# Nanobody design against a YCII-related domain-containing protein

Target, a YCII-related domain-containing protein: MEYMILIYADEARYEAMEEGQMASLMAEFAGYTQALEAAGVLRGGGELAPVGSATSVRVRNGKPVVTDGPFAETKEQLGGYYLLACANLDEALVWAGRCPVASLGTIEVRPVTA

Starting nanobody, numbered sequentially along the chain: EVQLVESGGGLVQPGGSLRLSCAASGSIPTNVDKAWYRQAPGKGRELVAGIGRFWFINYADSVKGRFTISRDNAKNTLYLQMNSLRPEDTAVYYCAFKEYIKGSPESIDYWGQGTLVTVSS

Backbone model:
């Protein structure tokens, strides 16, 4: 079964990180991705562009409404994702807890039904 | 305003290694995605490796396990370590930065002039 690992973080905090701290975080992510691949569970992933580059679209009374920015303004912004093929939710939650951002932000695990 | 200059290309035998560098100078934007692209003769430009603003690194399937992208922000330099080179890696390699415009979905792309890598006997 496939699970989305949705990575939420305070973007401003990451933009303010010292170079050494950021390099350490990147090394942790490289190791995490390698572990996902070695376990055969990795199906995809990506880092999203800054939240300020988001565009939101909704339709009201049959008319599209397009606005700049994310749908919701939040303390932590969606910054990236992984798509994992896990046996069950418990396995997906173990991987989510190992994500480097889990201690600095929030990881949402969402099963993919289709 | 930002200037990107690649170096480190050359002629190398199959199985060999090269390390490409991309030096950034001028008005260097701070919040950018960075990448290496390549273009073989008669082919389109393809992504080789990308490094996100914060943590994400991705590689083309054809180079996974052989190439390593890295950066040194203090030196404003992007690197590509290329190991186990094959003749199909022969191409002009380009450094690229993508700058995001605050409050806009648009971006500005900056490109270097390219450095030639030739892998042959």
């Amino acid at each position: 079964m496939e699970y989305m690992i949705l990575i939420y973080a305070d973007e401003a905090r990451y933009e303010a990180m010292e170079e050494g701290q950021m390099a350490s975080l990147m090394a942790e992510f490289a190791g995490y991705t390698q572990a996902l691949e070695a376990a055969g569970v990795l199906r995809g992933g990506g880092e999203l562009a800054p939240v300020g580059s988001a565009t939101s679209v909704r339709v009201r009374n049959g008319k599209p409404v397009v606005t700049d920015g994310p749908f919701a303004e939040t303390k932590e912004q969606l910054g990236g994702y992984y798509l994992l093929a896990c046996a069950n939710l418990d396995e997906a939650l173990v991987w989510a807890g190992r994500c480097p951002v889990a201690s600095l932000g929030t990881i949402e695990v969402r099963p993919v039904t289709a | 305003e930002v200037q990107l200059v690649e170096s480190g290309g050359g002629l190398v035998q199959p199985g060999g290694s090269l390390r490409l560098s991309c030096a950034a100078s001028g008005s260097i934007p701070t919040n950018v995605d960075k990448a290496w692209y390549r273009q073989a003769p008669g082919k389109g430009r393809e992504l080789v490796a990308g490094i996100g603003r914060f943590w994400f690194i991705n590689y083309a399937d054809s180079v996974k396990g052989r190439f390593t992208i890295s950066r040194d922000n203090a030196k404003n330099t992007l690197y590509l370590q290329m190991n186990s080179l094959r003749p199909e890696d022969t191409a002009v390699y380009y450094c690229a930065f993508k700058e995001y415009i605050k409050g806009s979905p648009e971006s500005i792309d900056y490109w270097g002039q390219g450095t030639l890598v030739t892998v042959s006997s």

All structures and binding effects described here are computed predictions rather than measurements.

## 1. N31K and F56W

In the binder, Asn31 (CDR1) only grazes the target's Glu15 and Pro50. Phe56 (CDR2) lies on the target strand Gly45–Glu47, with a backbone hydrogen bond to Glu47.

When N31K and F56W are introduced, predicted binding improves, and this mutant becomes the incumbent. Lys31 hydrogen-bonds to the backbone of target Glu15 and Met17 and rests against Glu15 and Met22. Trp56 keeps the strand contacts and adds target Tyr82. Lysine's reach and a broad ring over exposed glycines may both help.

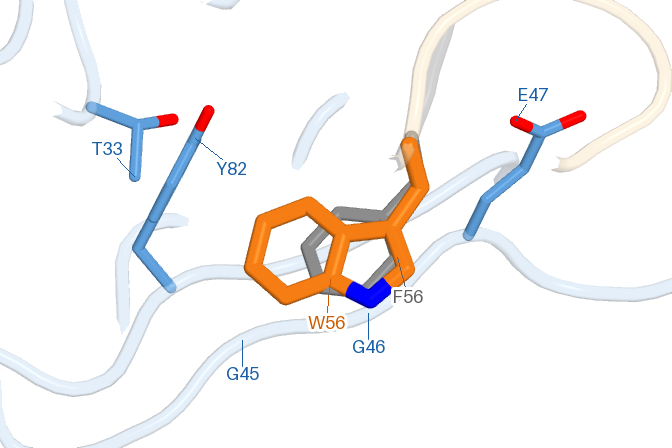
F56W beside target Gly45, Gly46, Glu47 and Tyr82, with the old side chain in gray, the new one in orange and target residues in blue. Only one of the repeated predictions is pictured each time, with dashes for its possible hydrogen bonds; the text goes by what most predictions agree on, which may be fewer bonds.

## 2. S104G

Binder Ser104 (CDR3) forms a backbone-to-backbone hydrogen bond with target Gly52.

The S104G substitution is predicted to be about neutral for affinity, so the incumbent stays. Glycine keeps the bond, and binder Tyr100 gains contact with target Ser53. The serine side chain appears dispensable for this main-chain interaction.

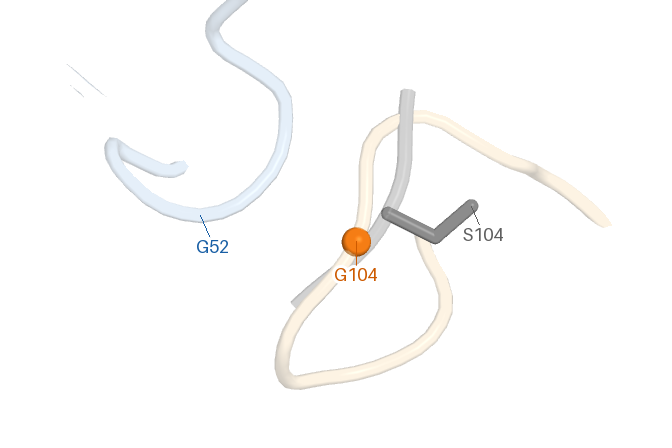
S104G beside target Gly52.

## 3. R53L and I57W

Both changes fall in CDR2. Binder Arg53 forms salt bridges with target Glu11 and Glu15, bonds through its backbone to Glu47 and leans on Pro50. Binder Ile57 has no consistent contact.

The R53L/I57W mutant is strongly affinity-reducing in the prediction and is discarded. No reliable bound arrangement emerges. Leucine cannot pair with the glutamates, which is a plausible cause, although the bulk of Trp57 may also interfere.

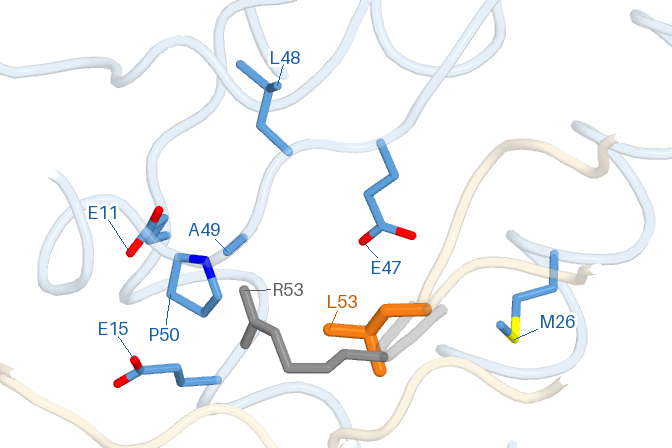
R53L with target Glu11, Glu15, Glu47 and Pro50.

## 4. W56H and P105L

Binder Trp56 covers target Gly45–Glu47 and Tyr82, while Pro105 (CDR3) touches target Asp68.

With W56H and P105L, the modelled complex is weaker, and the incumbent stays. His56 keeps the backbone bond but loses Gly45 and Tyr82, and Leu105 sits against target Thr55. The smaller ring probably covers the strand less well, though losing proline's rigidity could contribute.

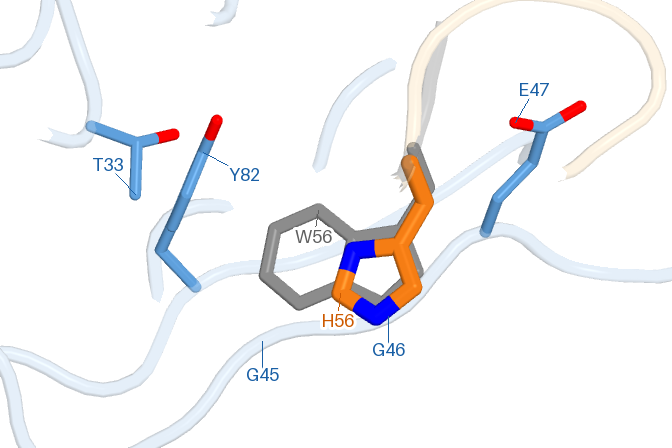
W56H with target Gly45, Gly46, Glu47 and Tyr82.

## 5. W55F and S104N

Binder Trp55 (CDR2) sits among target Ile7, Phe29, Gly46, Glu47 and Tyr82, with a backbone bond to Glu47. Binder Ser104 bonds to target Gly52.

Introducing W55F and S104N leaves predicted affinity essentially unchanged, and neither is kept. Phe55 occupies much the same hydrophobic site, trading Gly46 for Gly80. Asn104 loses the Gly52 bond, but binder Gly103 takes it over. A similar aromatic ring and an adaptable loop seem to preserve what matters.

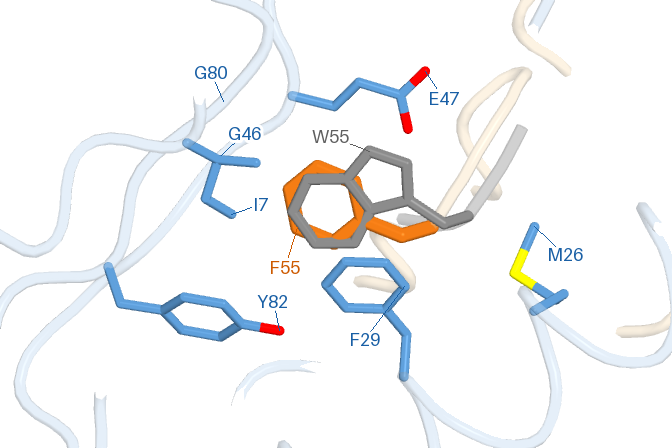
W55F among target Ile7, Phe29, Glu47, Gly80 and Tyr82.

## 6. R53K and W56S

Binder Arg53 pairs with target Glu11 and Glu15 and touches Glu47 and Pro50. Binder Trp56 spans the target's Gly45–Glu47 strand and Tyr82.

When R53K and W56S enter the incumbent, predicted binding weakens, so both are dropped. Lys53 retains only the Glu15 salt bridge. Ser56 adds a hydrogen bond to Glu47 but leaves the glycines and Tyr82 uncovered. Either loss could be responsible: lysine lacks arginine's broad bonding group, and serine offers little packing surface.

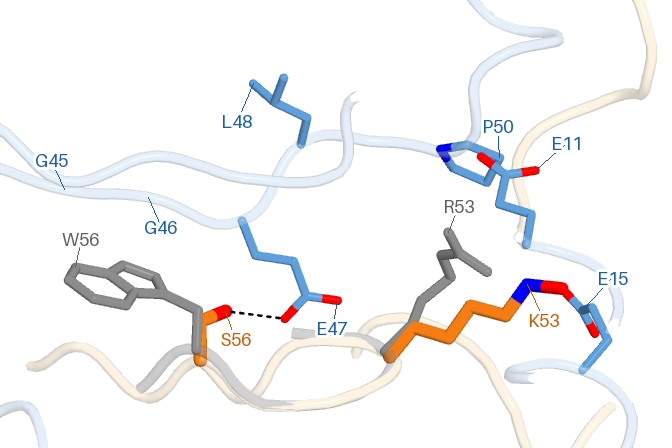
R53K and W56S with target Glu11, Glu15, Gly45, Gly46 and Glu47.

## 7. F54Y

Binder Phe54 (CDR2) nestles against target Tyr14, Met22 and Glu47, with a backbone bond to Glu47.

The F54Y substitution enhances predicted affinity and gives a new incumbent. Tyr54 keeps those contacts and both touches and hydrogen-bonds to target Glu15. Binder Arg53 exchanges its Glu15 salt bridge for one with Glu47 and gains target Leu48 and Ala49. The added hydroxyl is the only chemical difference, and it likely suits the acidic edge of this site.

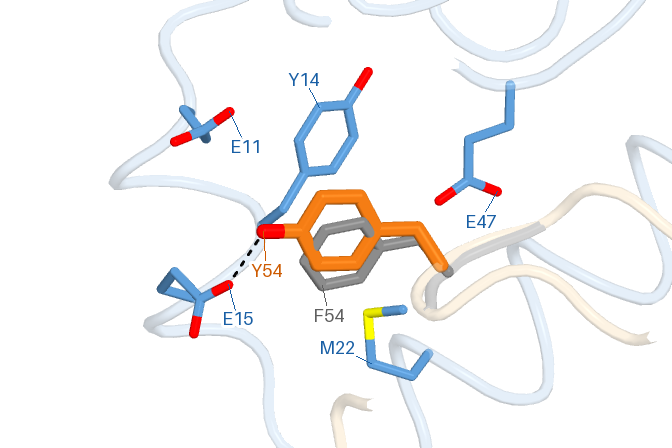
F54Y with target Tyr14, Glu15, Met22 and Glu47.

## 8. P29A and I51V

Binder Pro29 (CDR1) makes no lasting contact, and Ile51 (CDR2) rests on target Met26.

The P29A/I51V mutant is computed to be affinity-enhancing and becomes the incumbent. Ala29 remains out of contact, and Val51 merely brushes Met26. Elsewhere, binder Trp55 gains target Leu25, Arg53 switches from Glu11 and Glu47 to Glu15, and binder Asp33 no longer sits near the like-charged Glu47. The changed residues' own contacts do not explain the gain, which may come from the loops settling differently.

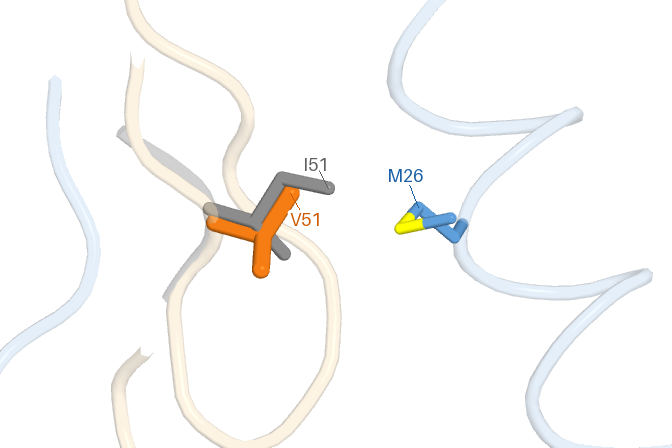
I51V beside target Met26.

## 9. K31N, Y54W, G103D and P105S

Binder Lys31 bonds to the backbone of target Glu15 and Met17, and Tyr54 engages Tyr14, Glu15, Met22 and Glu47. In CDR3, Gly103 skims target Gly52 and Pro105 touches target Ser53.

With these changes, the predicted complex is much weaker, and the incumbent stands. Asn31 loses its backbone partners, and Trp54 loses Glu15 and Met22. Asp103 and Ser105 contact much what their predecessors did. The looser hold around Glu15 is a likely cause, though no single change can be blamed.

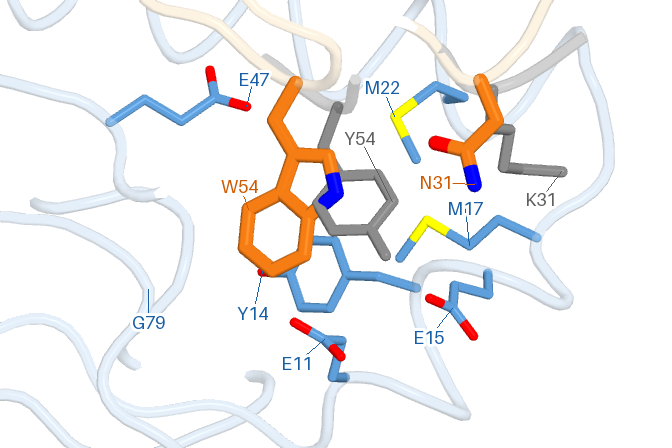
Y54W and K31N with target Tyr14, Glu15, Met17, Met22 and Glu47.

## 10. T30K, G52A, Y100W and S107A

Binder Thr30 (CDR1) and Ser107 (CDR3) have no regular target partners. Binder Gly52 (CDR2) just reaches target Glu47, and Tyr100 (CDR3) lies on Ala49 and Pro50.

Introducing these changes increases predicted affinity, and all are carried forward in the new incumbent. Ala52 settles against Glu47, and Trp100 extends to target Ser53, while Lys30 and Ala107 make no consistent contact. Binder Arg53 now pairs with Glu11 and Glu47 instead of Glu15, giving up its backbone bond to Glu47. Fuller packing may explain the gain, but the changes are not tested separately.

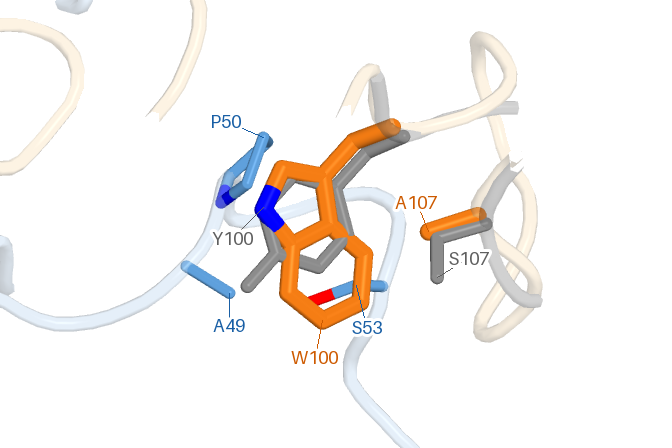
Y100W and S107A, with target Ala49, Pro50 and Ser53.

## 11. R53Y and W56N

Binder Arg53 bridges target Glu11 and Glu47, bonds to the Leu48 backbone and lies along Ala49 and Pro50. Binder Trp56 covers target Gly45–Glu47 and Tyr82.

When R53Y and W56N are introduced, modelled binding is greatly weakened, and the mutant is set aside. Tyr53 only grazes target Met22 and Glu47, and Asn56 holds only Glu47. Binder Lys31 also loses Met17 and Met22. Removing the charge pairing and the broad ring together probably undermines the CDR2 loop.

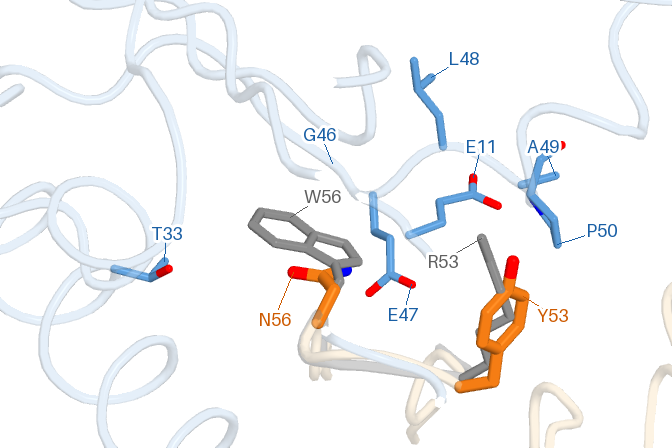
R53Y and W56N with target Glu11, Gly46, Glu47, Leu48 and Pro50.

## 12. K31N, Y54F, W56F and G103D

Binder Lys31 and Tyr54 both hydrogen-bond to target Glu15, Trp56 reaches Tyr82, and Gly103 lightly touches target Gly52.

These substitutions reduce predicted affinity, leaving the incumbent in place. Asn31 makes only faint contact, Phe54 packs without the Glu15 bond, and Phe56 falls short of Tyr82. Asp103 remains peripheral. Binder Lys30 picks up the target's Met17 backbone, but this apparently does not offset the combined losses.

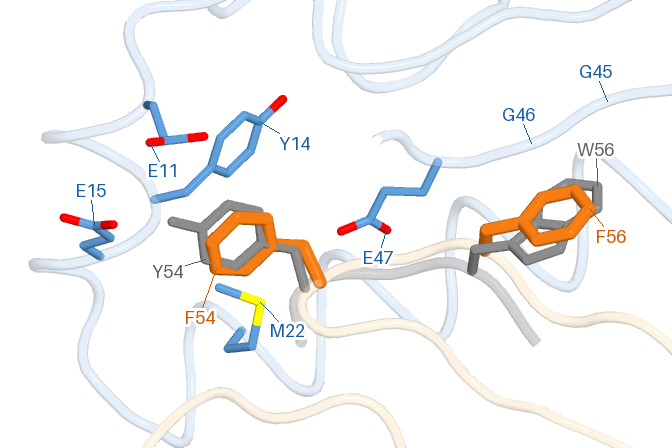
Y54F and W56F with target Tyr14, Glu15, Met22 and Gly45–Glu47.

## 13. Y54F and W56F

Binder Tyr54 hydrogen-bonds to target Glu15, and Trp56 extends from the target's Gly45–Glu47 strand to Tyr82.

The Y54F/W56F mutant is predicted to be affinity-reducing and is not kept. Both rings stay in their sites, but the Glu15 bond and Tyr82 contact disappear. Binder Arg53 also moves from Glu47, Leu48 and Ala49 toward Glu15. This pair is thus enough to lower predicted binding even with Lys31 and Gly103 intact.

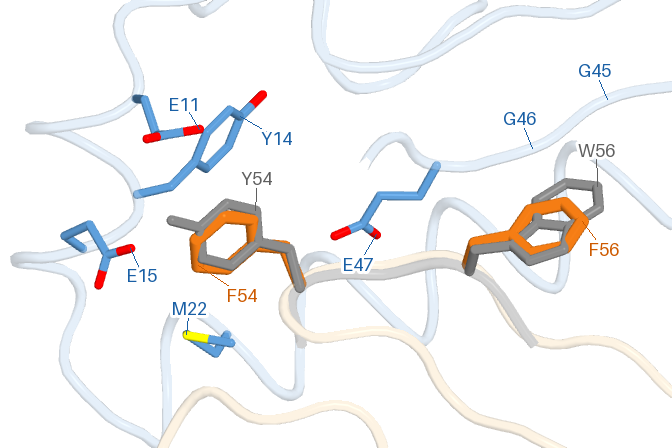
Y54F and W56F near target Tyr14, Glu15, Gly45, Gly46 and Glu47.

## 14. R53D

Binder Arg53 sits between target Glu11 and Glu47 and also contacts Leu48, Ala49 and Pro50.

With R53D, the computed complex is far weaker, and the incumbent stays. The binder has no dependable placement on the target. This lone change shows how much depends on position 53: aspartate is too short to replace arginine's contacts and probably repels the surrounding glutamates.

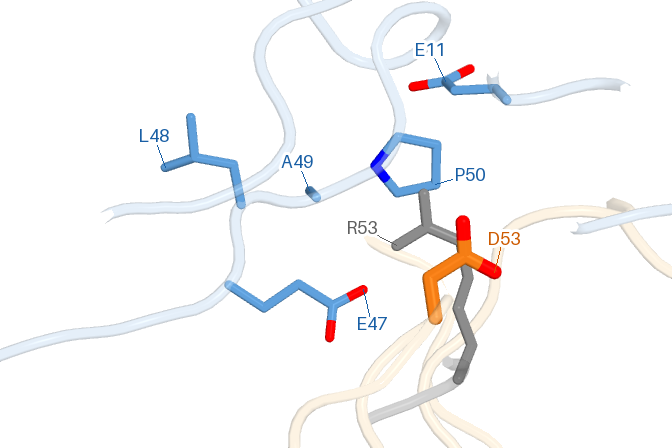
R53D with target Glu11, Glu47, Leu48, Ala49 and Pro50.

## 15. Y54A, W100F, S104A and P105Q

Binder Tyr54 fills the space among target Tyr14, Glu15, Met22 and Glu47. In CDR3, Trp100 covers target Ala49, Pro50 and Ser53, Ser104 bonds to Gly52, and Pro105 touches Ser53.

Introducing these changes sharply decreases predicted affinity, and none is retained. Ala54 makes backbone bonds to Tyr14 and Glu47 but packs only against Tyr14. Phe100 keeps the same partners, Ala104 loses its bond, and Gln105 bonds to target Gly52, Ala54 and Thr55. The missing ring at binder position 54 likely outweighs those new polar contacts.

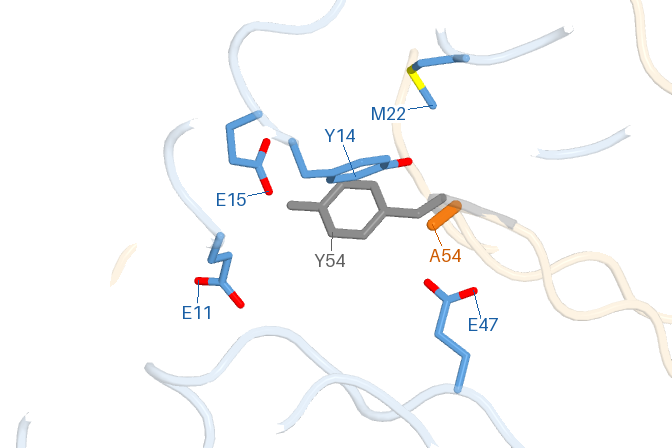
Y54A with target Tyr14, Glu15, Met22 and Glu47.

## 16. Y54I and W56L

Binder Tyr54 contacts target Tyr14, Glu15, Met22 and Glu47, and Trp56 lies across Gly45–Glu47 and Tyr82.

When Y54I and W56L are introduced, predicted binding is severely weakened, so the incumbent remains. Both keep their backbone bonds to Glu47, but Ile54 loses Glu15, and Leu56 loses Gly45 and Tyr82. The drop exceeds that with phenylalanine at both positions, suggesting that flat aromatic shape matters beyond hydrophobicity.

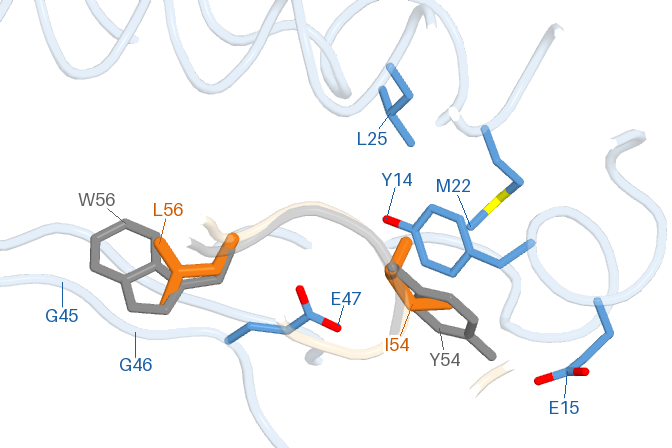
Y54I and W56L with target Tyr14, Glu15, Met22 and Gly45–Glu47.

## 17. Y54F and G103D

Binder Tyr54 hydrogen-bonds to target Glu15, while Gly103 makes only slight contact with target Gly52.

The Y54F and G103D substitutions lower predicted affinity and are discarded. Phe54 loses Glu15 altogether, and binder Arg53 again leaves Glu47, Leu48 and Ala49. Asp103 still hardly touches the target. The missing hydroxyl is the likelier cause, given mutant 7, although a cost from aspartate is not excluded.

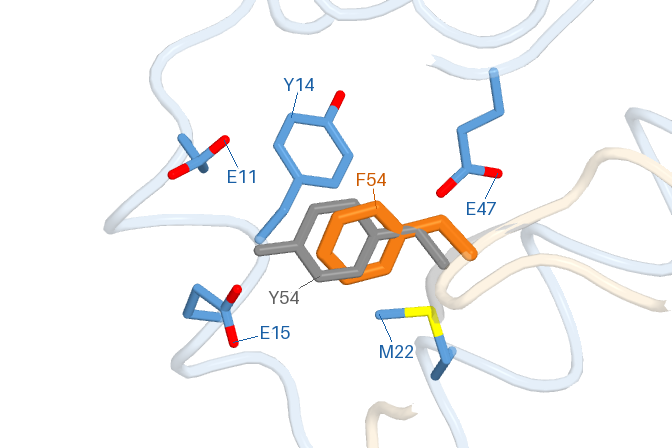
Y54F with target Tyr14, Glu15, Met22 and Glu47.

## 18. V51T, Y54R, W55F and S104I

Binder Val51 brushes target Met26, and Tyr54 engages Tyr14, Glu15, Met22 and Glu47. Binder Trp55 sits among target Ile7, Tyr14, Leu25, Phe29, Glu47 and Gly80, and Ser104 bonds to Gly52.

This mutant is strongly affinity-reducing in the model and is dropped. Arg54 abandons Glu15 and Met22 to pair with Glu47 and bond to the Leu48 and Gly79 backbone, while binder Arg53 loses Glu47 and Leu48. Phe55 loses Tyr14 and Leu25 but gains Tyr82, Ile104 has no steady contact, and Thr51 changes little. The arginines may compete for the same partners, though the other losses could also matter.

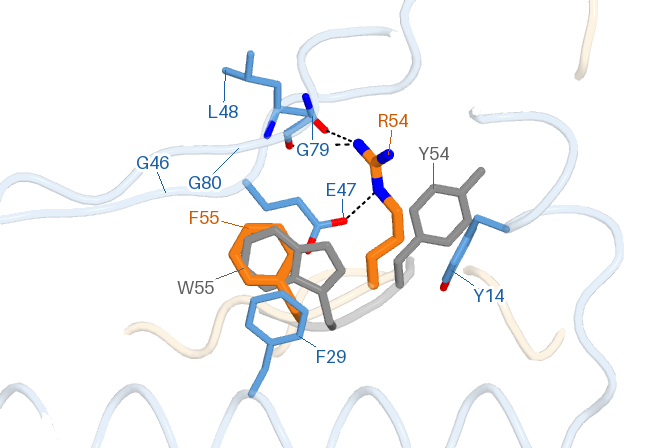
W55F and Y54R with target Tyr14, Phe29, Glu47, Leu48 and Gly79.

## 19. I57M

In the incumbent, binder Ile57 rests against target Met26.

With I57M, the predicted complex is about as tight as before, and the incumbent stays. Met57 makes the same contact, so either hydrophobic side chain appears adequate here.

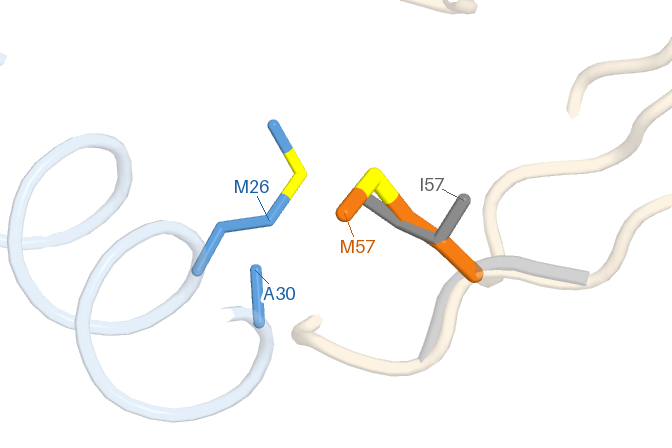
I57M beside target Met26 and Ala30.

## The final design and what the target wants

The best design overall is mutant 10, predicted to bind far better than the starting nanobody through a confidently modelled interface. It carries P29A, T30K, N31K, I51V, G52A, F54Y, F56W, Y100W and S107A.

Final sequence: EVQLVESGGGLVQPGGSLRLSCAASGSIAKKVDKAWYRQAPGKGRELVAGVARYWWINYADSVKGRFTISRDNAKNTLYLQMNSLRPEDTAVYYCAFKEWIKGSPEAIDYWGQGTLVTVSS

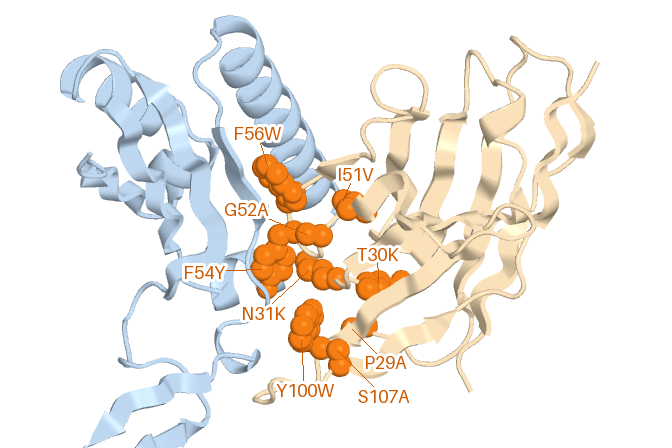
The final complex, with the target in pale blue, the binder in pale orange and side chains that differ from the start as orange spheres.

The predictions favor an interface centered on binder positions 53–56, with the backbone of 54–56 hydrogen-bonded to target Glu47. Position 53 suits arginine, which pairs with the target's glutamates. Position 54 suits tyrosine, whose ring meets target Tyr14 and Met22 while it bonds to Glu15. Position 55 holds an aromatic ring against target Ile7 and Phe29, with tryptophan retained and phenylalanine tolerated in one mutant. At 56, the favored designs use tryptophan to cover target Gly45, Gly46 and Tyr82, though that change is never tested alone.

Around this core, the favored binder has Lys31 reaching the backbone of target Glu15 and Met17, Ala52 against Glu47, and Trp100 over Ala49, Pro50 and Ser53. Each arrives with other changes, so its individual value is uncertain. Binder position 57 accepts isoleucine or methionine, and 104 accepts serine or glycine.

Above all, the predictions argue against a negative charge at binder position 53. Mutants that otherwise replace Arg53, remove the hydroxyl or ring of Tyr54, or shrink Trp56 also fare worse in the models, even when they gain hydrogen bonds elsewhere.